User: Let's start with the surface this antibody Fv covers: a helical face of an ESAT-6-like protein from Chloroflexota, rich in acidic side chains, with some basic and aromatic ones among them. The sequence may be one domain of the protein.

Target: MMGDLESLMKNNIQADYEILEEAARLFYRQSDDLDQLRRRMIKCMEALEHNGWWGKGADAFYREMDLHVLPTLRRLIDALGSAGWTTRKSADIFADAEDEASDFFRLKK

Starting binder, heavy chain (HC) and light chain (LC): VH: EVQLLESGGGLVQPGGSLRLSCAASGFTFSLRVMNWVRQAPGKGLEWVSSISSSSKYIYYADSLKGRFTISRDNSKNTLYLQMNSLRAEDTAVYYCARATVTGKIIWGQGTLVTVSS VL: QSVLTQPPSASGTPGQRVTISCTGTSSNIGRHNERSWYQQLPGTAPKLLIYGNNKRPSGVPNRFSGSKSGTSASLAISGLRSEDFADYYCGTTEGPPFRLVFGGGTRLEIK

Predicted complex (target, then binder):
Amino acid sequence: MMGDLESLMKNNIQADYEILEEAARLFYRQSDDLDQLRRRMIKCMEALEHNGWWGKGADAFYREMDLHVLPTLRRLIDALGSAGWTTRKSADIFADAEDEASDFFRLKK
Amino acid sequence: EVQLLESGGGLVQPGGSLRLSCAASGFTFSLRVMNWVRQAPGKGLEWVSSISSSSKYIYYADSLKGRFTISRDNSKNTLYLQMNSLRAEDTAVYYCARATVTGKIIWGQGTLVTVSS
Amino acid sequence: QSVLTQPPSASGTPGQRVTISCTGTSSNIGRHNERSWYQQLPGTAPKLLIYGNNKRPSGVPNRFSGSKSGTSASLAISGLRSEDFADYYCGTTEGPPFRLVFGGGTRLEIK
């Protein structure tokens, strides 16, 4: 019975860690995808300006993108990356706690 | 005690291959991201590759250009690095490392790979 | 990819305090990357001194301390001893993808 419970607990712990790894990867992937989008948007804006799209409407568009849209997108990119990092850190904390519990019993003997 | 013990280093000719192994003990290997880090003689530390706990996510330094393959066998608590098409610049001590995102790294003792004629 | 910049060398006398700097880019800070420090004695593998900016693992004396402000991190070693002669590396973890980044190392001389 104790051996069966220990094996079941190990399987649950392993599955939880794999879920955390997957979640962290998804956050990182979304952050990276948005950063690629941001870079493409900047290239498109540079191409429009370089090819002579100027005037009151164009100037207003460039200003709105530079002052509000692109900085806001950058903040979202950073928040998603931070979420990925925090998720990875949580997985590491659980693994450390599991190993420390094992070391505690071994050292105390 | 947590231990990482690398093996498989040695002298090899350019263009040759080596497989490094890292035997892990004293922790739950199957829950940890594992890494290879190398250090050329007289030089600094250079990250080589990382592998996730289930091998689902694998990353390499750009400088390797597909010549190295990281793998693991969680049933044997062993990390591997298959190195192919070896070059003189691959000469280094190769360290097995268990790392967290906070930089809490446990280092092996290293195994020397020398690539020369 | 981030670059961590350390001075190539530092020196001090026994009993004194020395600090070693490690400067990264603002993009590292925006992704909450934490700094770490490793000691490498001549002919040996690196050894963990500090993780998570300022945390010491079991077995590392409290005369080793770490701090971080903005893009810059520091390792402070007080009460210098002759056995502190070593190379010191700072590091961080970056994602995506997950990877380790190391500074160039600082050779500490004890005079």

What holds the two together at the outset?

Expert: Structures and outcomes here are all computed, judged at the modelled binding interface; nothing is measured. Numbering runs sequentially along each chain. In the starting model, HC Arg32 forms salt bridges with target Asp96 and Asp99, HC Thr28 hydrogen-bonds to Asp99, and HC Ser53 to Glu21. HC Val101 lies against Trp85, Arg88 and Lys89. On the light chain, LC His32 meets Ser82 and Trp85, and LC Pro96 touches Tyr28.

User: Take the first candidate: HC threonine 100 to leucine, HC valine 101 to glutamine and LC histidine 32 to methionine. Does this reduce the binder's affinity for the target?

Expert: Yes, it is predicted to reduce it by a large margin, and the parent sequence stays as it is. Thr100 rests on Asp92, and Val101 sits among Trp85, Arg88 and Lys89; with the replacements, the model finds no dependable placement. One plausible reason is that polar glutamine suits Val101's partly aromatic surroundings less well, but the three changes came together.

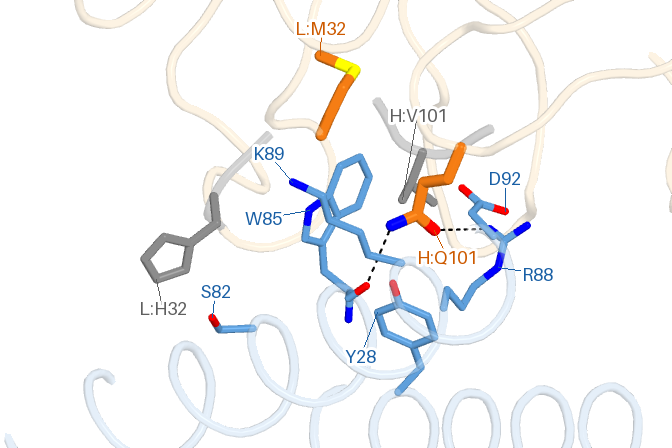
Close-up of HC valine 101 to glutamine and LC histidine 32 to methionine near target Trp85, Arg88 and Asp92, with old side chains gray, new ones orange and target residues blue. The close-ups each come from a single predicted structure, whose polar contacts are dashed; the text follows the consensus of the predictions, so the two can differ.

User: Would you expect LC serine 27 to threonine, in the first light-chain loop, with LC glycine 95 to serine, in the third, to loosen this binder's hold on the target?

Expert: No, the predicted hold is about the same, so the parent sequence stands. Residue 27 has no lasting target contact either way. Gly95 only grazes Tyr28, while Ser95 rests against it more fully. That is probably too small a gain to matter.

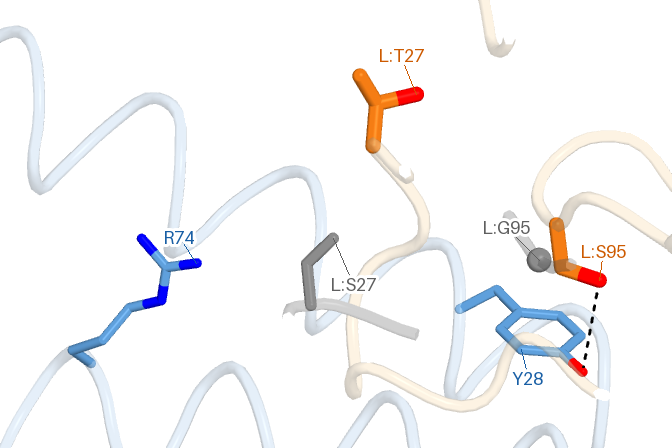
Close-up of LC glycine 95 to serine and LC serine 27 to threonine, with target Tyr28 and Arg74.

User: How does HC serine 53 to tyrosine, in the second heavy-chain loop, look for binding when joined by LC histidine 32 to methionine and LC proline 96 to isoleucine?

Expert: Unremarkable: predicted binding is about unchanged, and the parent sequence is kept. Ser53's hydrogen bonds to Glu21 give way to tyrosine's broader contact with Tyr17, Glu18 and Glu21. Met32 loses His32's contacts with Ser82 and Trp85, while Ile96 adds Arg25 to Tyr28. Gains and losses may simply offset each other.

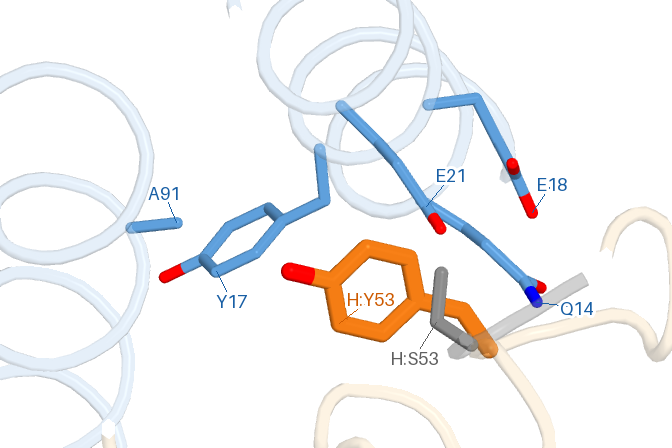
Close-up of HC serine 53 to tyrosine, with target Tyr17, Glu18 and Glu21.

User: Does HC serine 53 to glycine, paired with LC histidine 32 to proline, reduce the binder's affinity for the target?

Expert: No, it is predicted to raise it, and both replacements enter the parent sequence. Gly53 keeps a backbone hydrogen bond to Glu21 and adds one to Tyr17, while neighboring HC Ser54 now also bonds to Glu21. Pro32 still rests on Trp85 but gives up Ser82. Glycine's small size may leave Ser54 room to reach Glu21, though the pair's effects aren't separated.

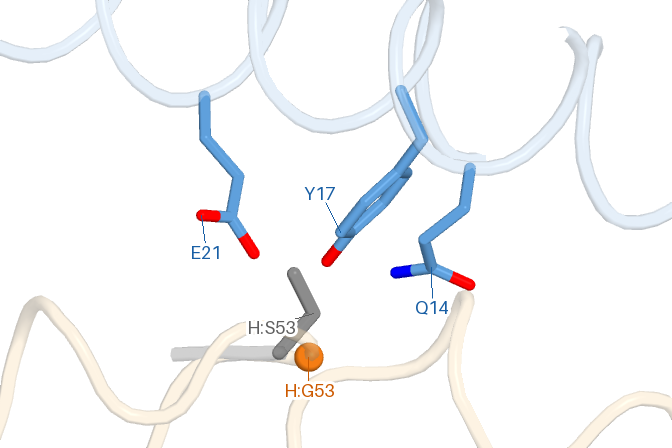
Close-up of HC serine 53 to glycine, with target Gln14, Tyr17 and Glu21.

User: Would you expect HC arginine 32 to serine, in the first heavy-chain loop, and HC threonine 102 to phenylalanine, in the third, to loosen this binder's hold on the target?

Expert: Yes, the prediction is that it loosens greatly, so the parent sequence is unchanged. Arg32 pairs with Asp96 and Asp99, and Thr102 touches Trp85 and Lys89; the changed binder has no reliable modelled placement. Neutral serine cannot replace arginine's positive charge beside two aspartates, a likely cause, although Phe102 may contribute.

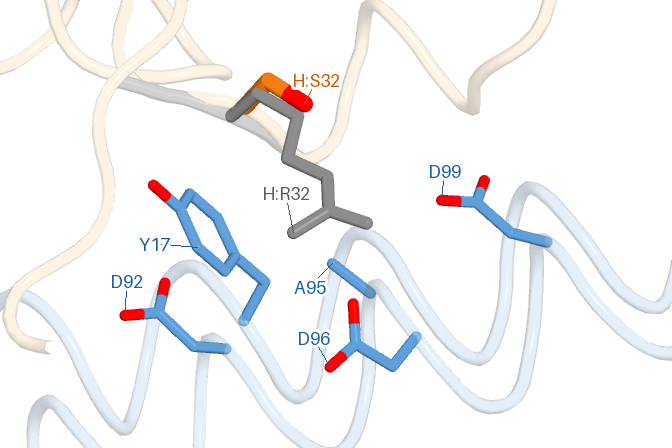
Close-up of HC arginine 32 to serine, with target Ala95, Asp96 and Asp99.

User: How does HC threonine 100 to glutamine look for binding, together with HC valine 101 to isoleucine and LC proline 96 to phenylalanine?

Expert: Promising: predicted binding improves, and all three are carried forward. Gln100 still rests on Asp92 and adds a hydrogen bond to Asp96. Ile101 keeps Val101's contacts with Trp85, Arg88 and Lys89, plus a backbone hydrogen bond to Asp92. Phe96 spreads from Tyr28 onto Arg25, Arg29 and Asp32. The added contact probably helps, but no single replacement can claim the credit.

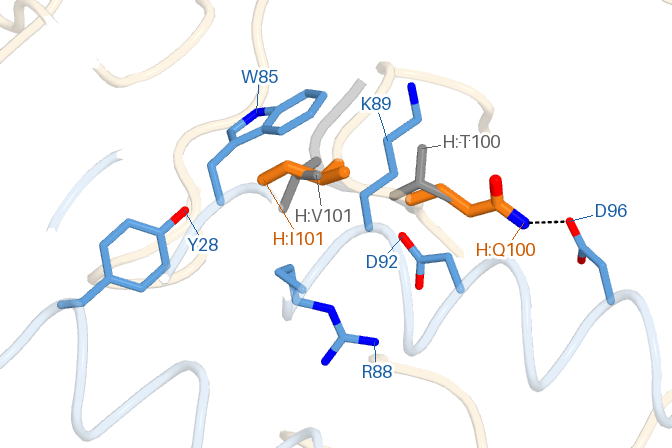
Close-up of HC valine 101 to isoleucine and HC threonine 100 to glutamine, with target Trp85, Arg88, Asp92 and Asp96.

User: Does combining HC tyrosine 57 to phenylalanine, HC glutamine 100 to methionine and HC isoleucine 101 to proline reduce the binder's affinity for the target?

Expert: Yes, it is predicted to reduce it sharply; the parent sequence stays. Phe57 keeps Tyr57's contacts with Glu21, Glu22 and Arg25. Met100 loses the hydrogen bond to Asp96, and Pro101 loses both the backbone bond to Asp92 and the contact with Lys89. Those lost polar links are the likelier cause, though the trio isn't untangled.

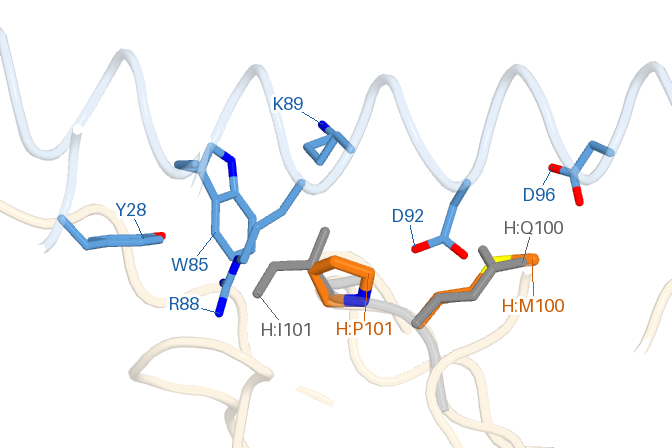
Close-up of HC isoleucine 101 to proline and HC glutamine 100 to methionine, with target Trp85, Arg88, Asp92 and Asp96.

User: Would you expect HC tyrosine 57 to phenylalanine, HC glutamine 100 to lysine and LC phenylalanine 96 to serine to loosen this binder's hold on the target?

Expert: No, the hold is predicted to be about the same, and the parent sequence doesn't change. Phe57 again keeps its neighbors. Lys100 swaps glutamine's hydrogen bond to Asp96 for a salt bridge, as its positive charge allows. Ser96 retains only Tyr28 from phenylalanine's wider contact, a loss the rest may offset.

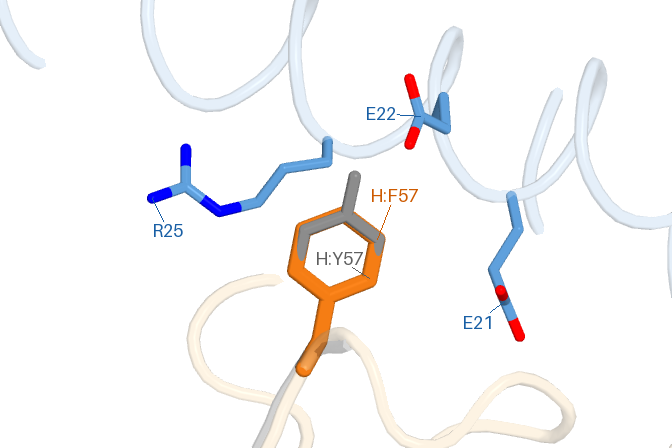
Close-up of HC tyrosine 57 to phenylalanine, with target Glu21, Glu22 and Arg25.

User: How does restoring the starting residues at two positions look for binding, with HC glycine 53 to serine and LC proline 32 to histidine, plus LC proline 97 to arginine?

Expert: Unremarkable, with predicted binding about unchanged; the parent sequence keeps Gly53 and Pro32. Ser53 regains its side-chain bond to Glu21, but Ser54 loses one there. His32 touches Ser82 as well as Trp85, and residue 97 makes no lasting contact before or after. The exchange around Glu21 may roughly balance, so glycine's advantage at 53 is not firmly established.

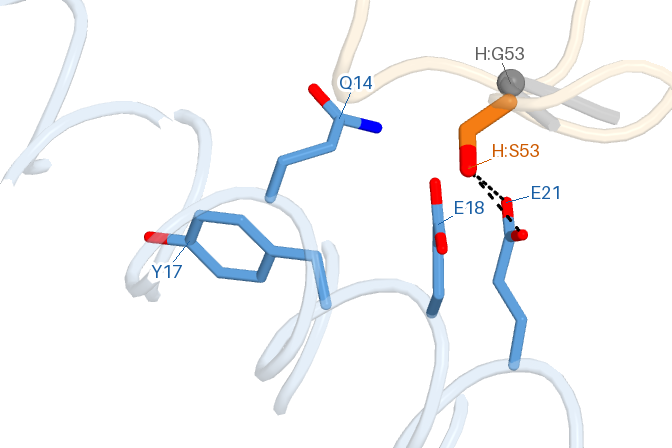
Close-up of HC glycine 53 to serine, with target Tyr17, Glu18 and Glu21.

User: Does HC glutamine 100 to leucine, alongside LC arginine 31 to leucine and LC phenylalanine 96 to tyrosine, reduce the binder's affinity for the target?

Expert: Yes, it is predicted to reduce it, and the parent sequence stands. Leu100 still rests on Asp92 but loses the bond to Asp96. Leu31 stays near Tyr28 and Gly81 without arginine's salt bridge to Asp32, and Tyr96 no longer touches Asp32. Greasy leucines cannot replace these polar links to acidic residues, which may explain the drop, though the shares are unknown.

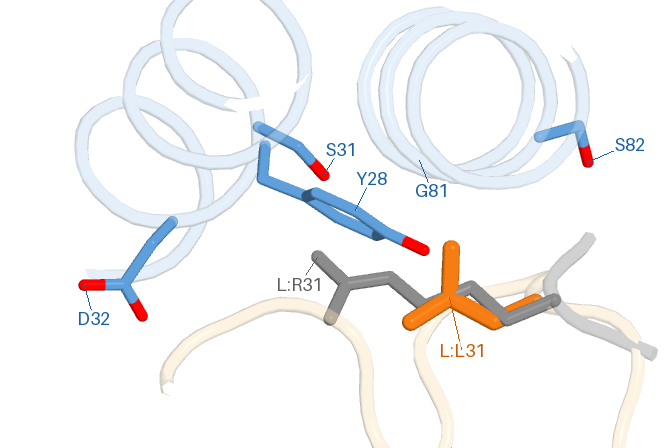
Close-up of LC arginine 31 to leucine, with target Tyr28, Asp32 and Gly81.

User: Would you expect HC arginine 98 to methionine, LC glycine 30 to histidine and LC arginine 31 to tryptophan to loosen this binder's hold on the target?

Expert: No, the predicted hold is about the same; the parent sequence remains. Arg98 now only grazes Asp99, so Met98 gives up little. His30 trades a backbone bond with Ser82 for contact with Ser31. Trp31 loses Tyr28, Gly81 and the salt bridge to Asp32, yet the prediction barely moves. The contacts don't explain why that loss is tolerated.

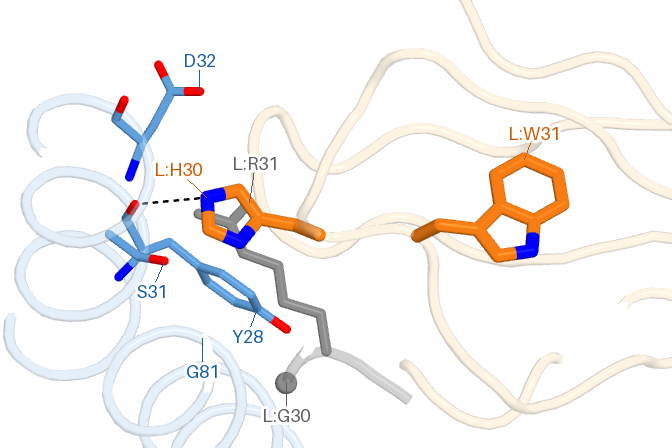
Close-up of LC glycine 30 to histidine and LC arginine 31 to tryptophan, with target Tyr28, Ser31 and Asp32 and the old binder laid onto the new pose.

User: How does HC alanine 99 to serine look for binding, with LC isoleucine 29 to leucine and LC phenylalanine 96 to serine?

Expert: Promising: predicted binding improves, and all three join the parent sequence. Ser99 grazes Asp92, where alanine had no lasting contact. Leu29 shifts from Asp78 to Asp35 and Ile77. Ser96 gives up phenylalanine's spread but keeps Tyr28 and gains a hydrogen bond to Asp32. Leucine's contact with greasy Ile77 may help, but the replacements weren't isolated.

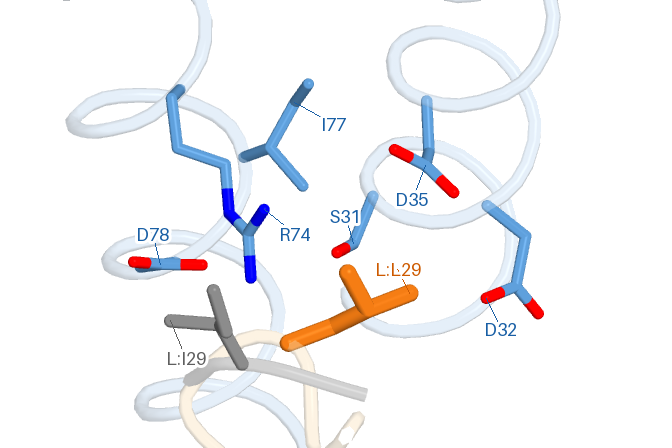
Close-up of LC isoleucine 29 to leucine, with target Asp35, Ile77 and Asp78 and the old binder laid onto the new pose.

User: Does HC valine 33 to alanine with HC glycine 53 to aspartate reduce the binder's affinity for the target?

Expert: Yes, a large reduction is predicted, and the parent sequence is retained. Val33 only grazes Tyr17 and Arg88, while Gly53 makes a backbone bond to Glu21. With both changed, the modelled placement is no longer trustworthy. Aspartate's negative charge near Glu21 probably repels, though the smaller Ala33 can't be ruled out.

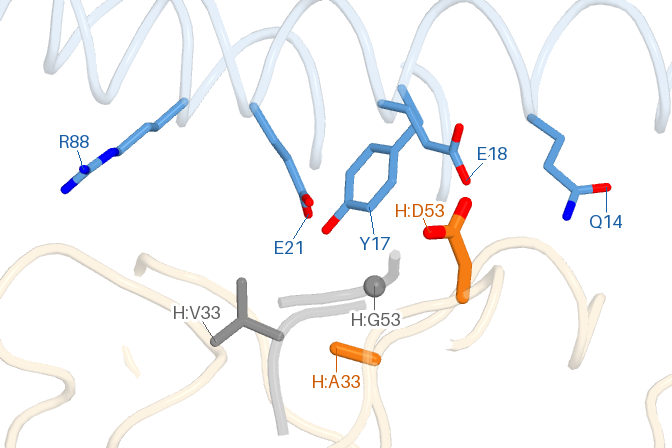
Close-up of HC glycine 53 to aspartate and HC valine 33 to alanine, with target Tyr17, Glu21 and Arg88.

User: Would you expect HC threonine 28 to histidine, HC serine 54 to arginine and LC proline 32 to tyrosine to loosen this binder's hold on the target?

Expert: Yes, it is predicted to loosen greatly, and the parent sequence stays. His28 keeps its backbone bond to Asp99 and adds Glu98 and Ser102. Arg54 gains a salt bridge to Glu18 but gives up serine's bonds to Glu21, where Ser52 and Gly53 also lose contact. Tyr32 reaches Asp78 and Ser82. Losing the Glu21 cluster may matter, but the contacts don't fully account for so large a fall.

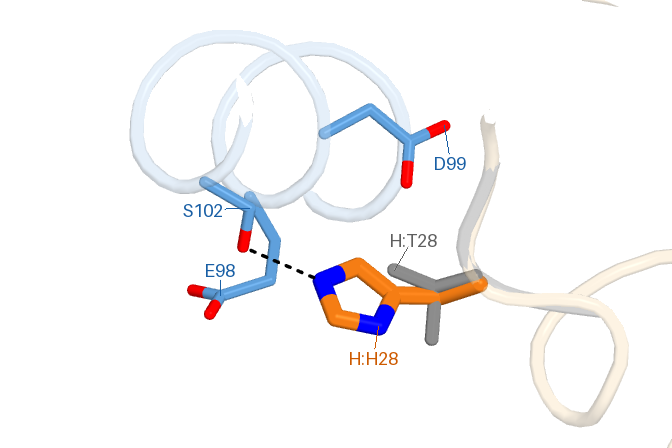
Close-up of HC threonine 28 to histidine, with target Glu98, Asp99 and Ser102.

User: How does HC leucine 31 to tryptophan with HC serine 52 to arginine look for binding?

Expert: Poor; predicted binding deteriorates by a wide margin, and the parent sequence holds. Leu31 lies among Gln14, Tyr17, Ala95 and Glu98, and Ser52 bonds to Glu21. In the new model the binder sits elsewhere: Trp31 meets Ala47 and His50, while Arg52 forms salt bridges with Glu49 and Asp66. The larger side chains may not fit the original site, though neither was tried alone.

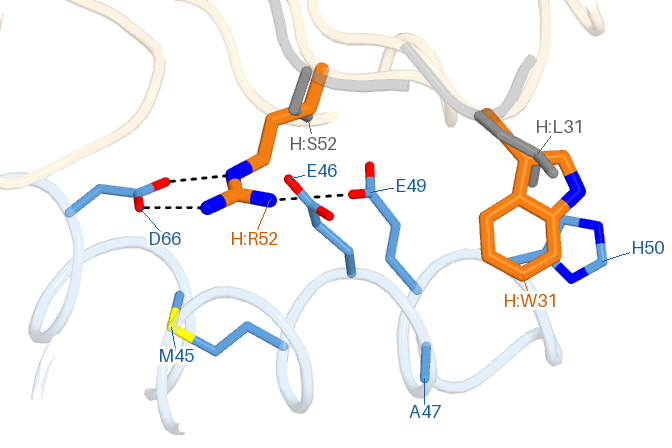
Close-up of HC leucine 31 to tryptophan and HC serine 52 to arginine, with target Ala47, Glu49, His50 and Asp66 and the old binder laid onto the new pose.

User: Which design stands as the best overall?

Expert: The parent sequence as it now stands, carrying HC Gly53, Ser99, Gln100 and Ile101 with LC Leu29, Pro32 and Ser96. It is predicted to bind far better than the start, with a confident modelled interface. Whether it really binds is unknown.

Best design, HC and LC: VH: EVQLLESGGGLVQPGGSLRLSCAASGFTFSLRVMNWVRQAPGKGLEWVSSISGSSKYIYYADSLKGRFTISRDNSKNTLYLQMNSLRAEDTAVYYCARSQITGKIIWGQGTLVTVSS VL: QSVLTQPPSASGTPGQRVTISCTGTSSNLGRPNERSWYQQLPGTAPKLLIYGNNKRPSGVPNRFSGSKSGTSASLAISGLRSEDFADYYCGTTEGSPFRLVFGGGTRLEIK

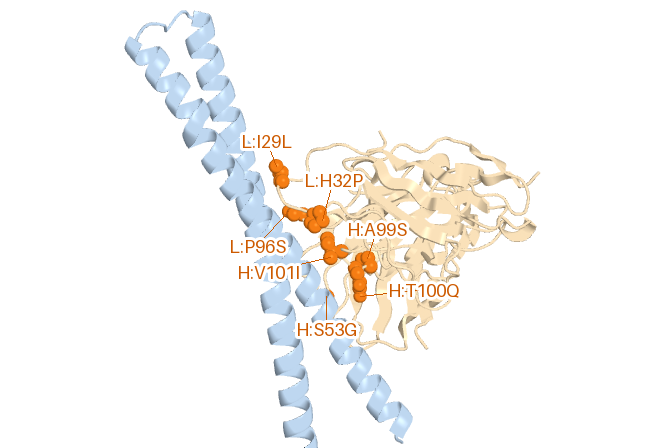
The whole final complex, with the target pale blue, the binder pale orange and the side chains that differ from the start shown as orange spheres.

User: What, then, does this target want from a binder?

Expert: The predictions favor a heavy chain that answers the acidic surface with positive or polar groups. Keep arginine at HC 32, facing Asp96 and Asp99. At HC 100, glutamine or lysine can reach Asp96; leucine and methionine appear only in candidates that fare worse. At HC 101, a branched greasy residue, valine or isoleucine, suits Trp85 and Arg88, while glutamine and proline both appear in large losses.

Around Glu21, small residues at HC 52, 53 and 54 look safest. Position 53 also accepts tyrosine, but aspartate is best avoided. HC 57 wants an aromatic ring, and phenylalanine serves about as well as tyrosine.

The light chain is more forgiving. Leucine at LC 29 and serine at LC 96 belong to the best design, and proline or histidine at LC 32 can rest on Trp85. Arginine at LC 31 pairs with Asp32 but doesn't look essential. Be wary of bulky swaps at HC 31, 52 and 54. Because most replacements were tried together, these remain leanings rather than rules.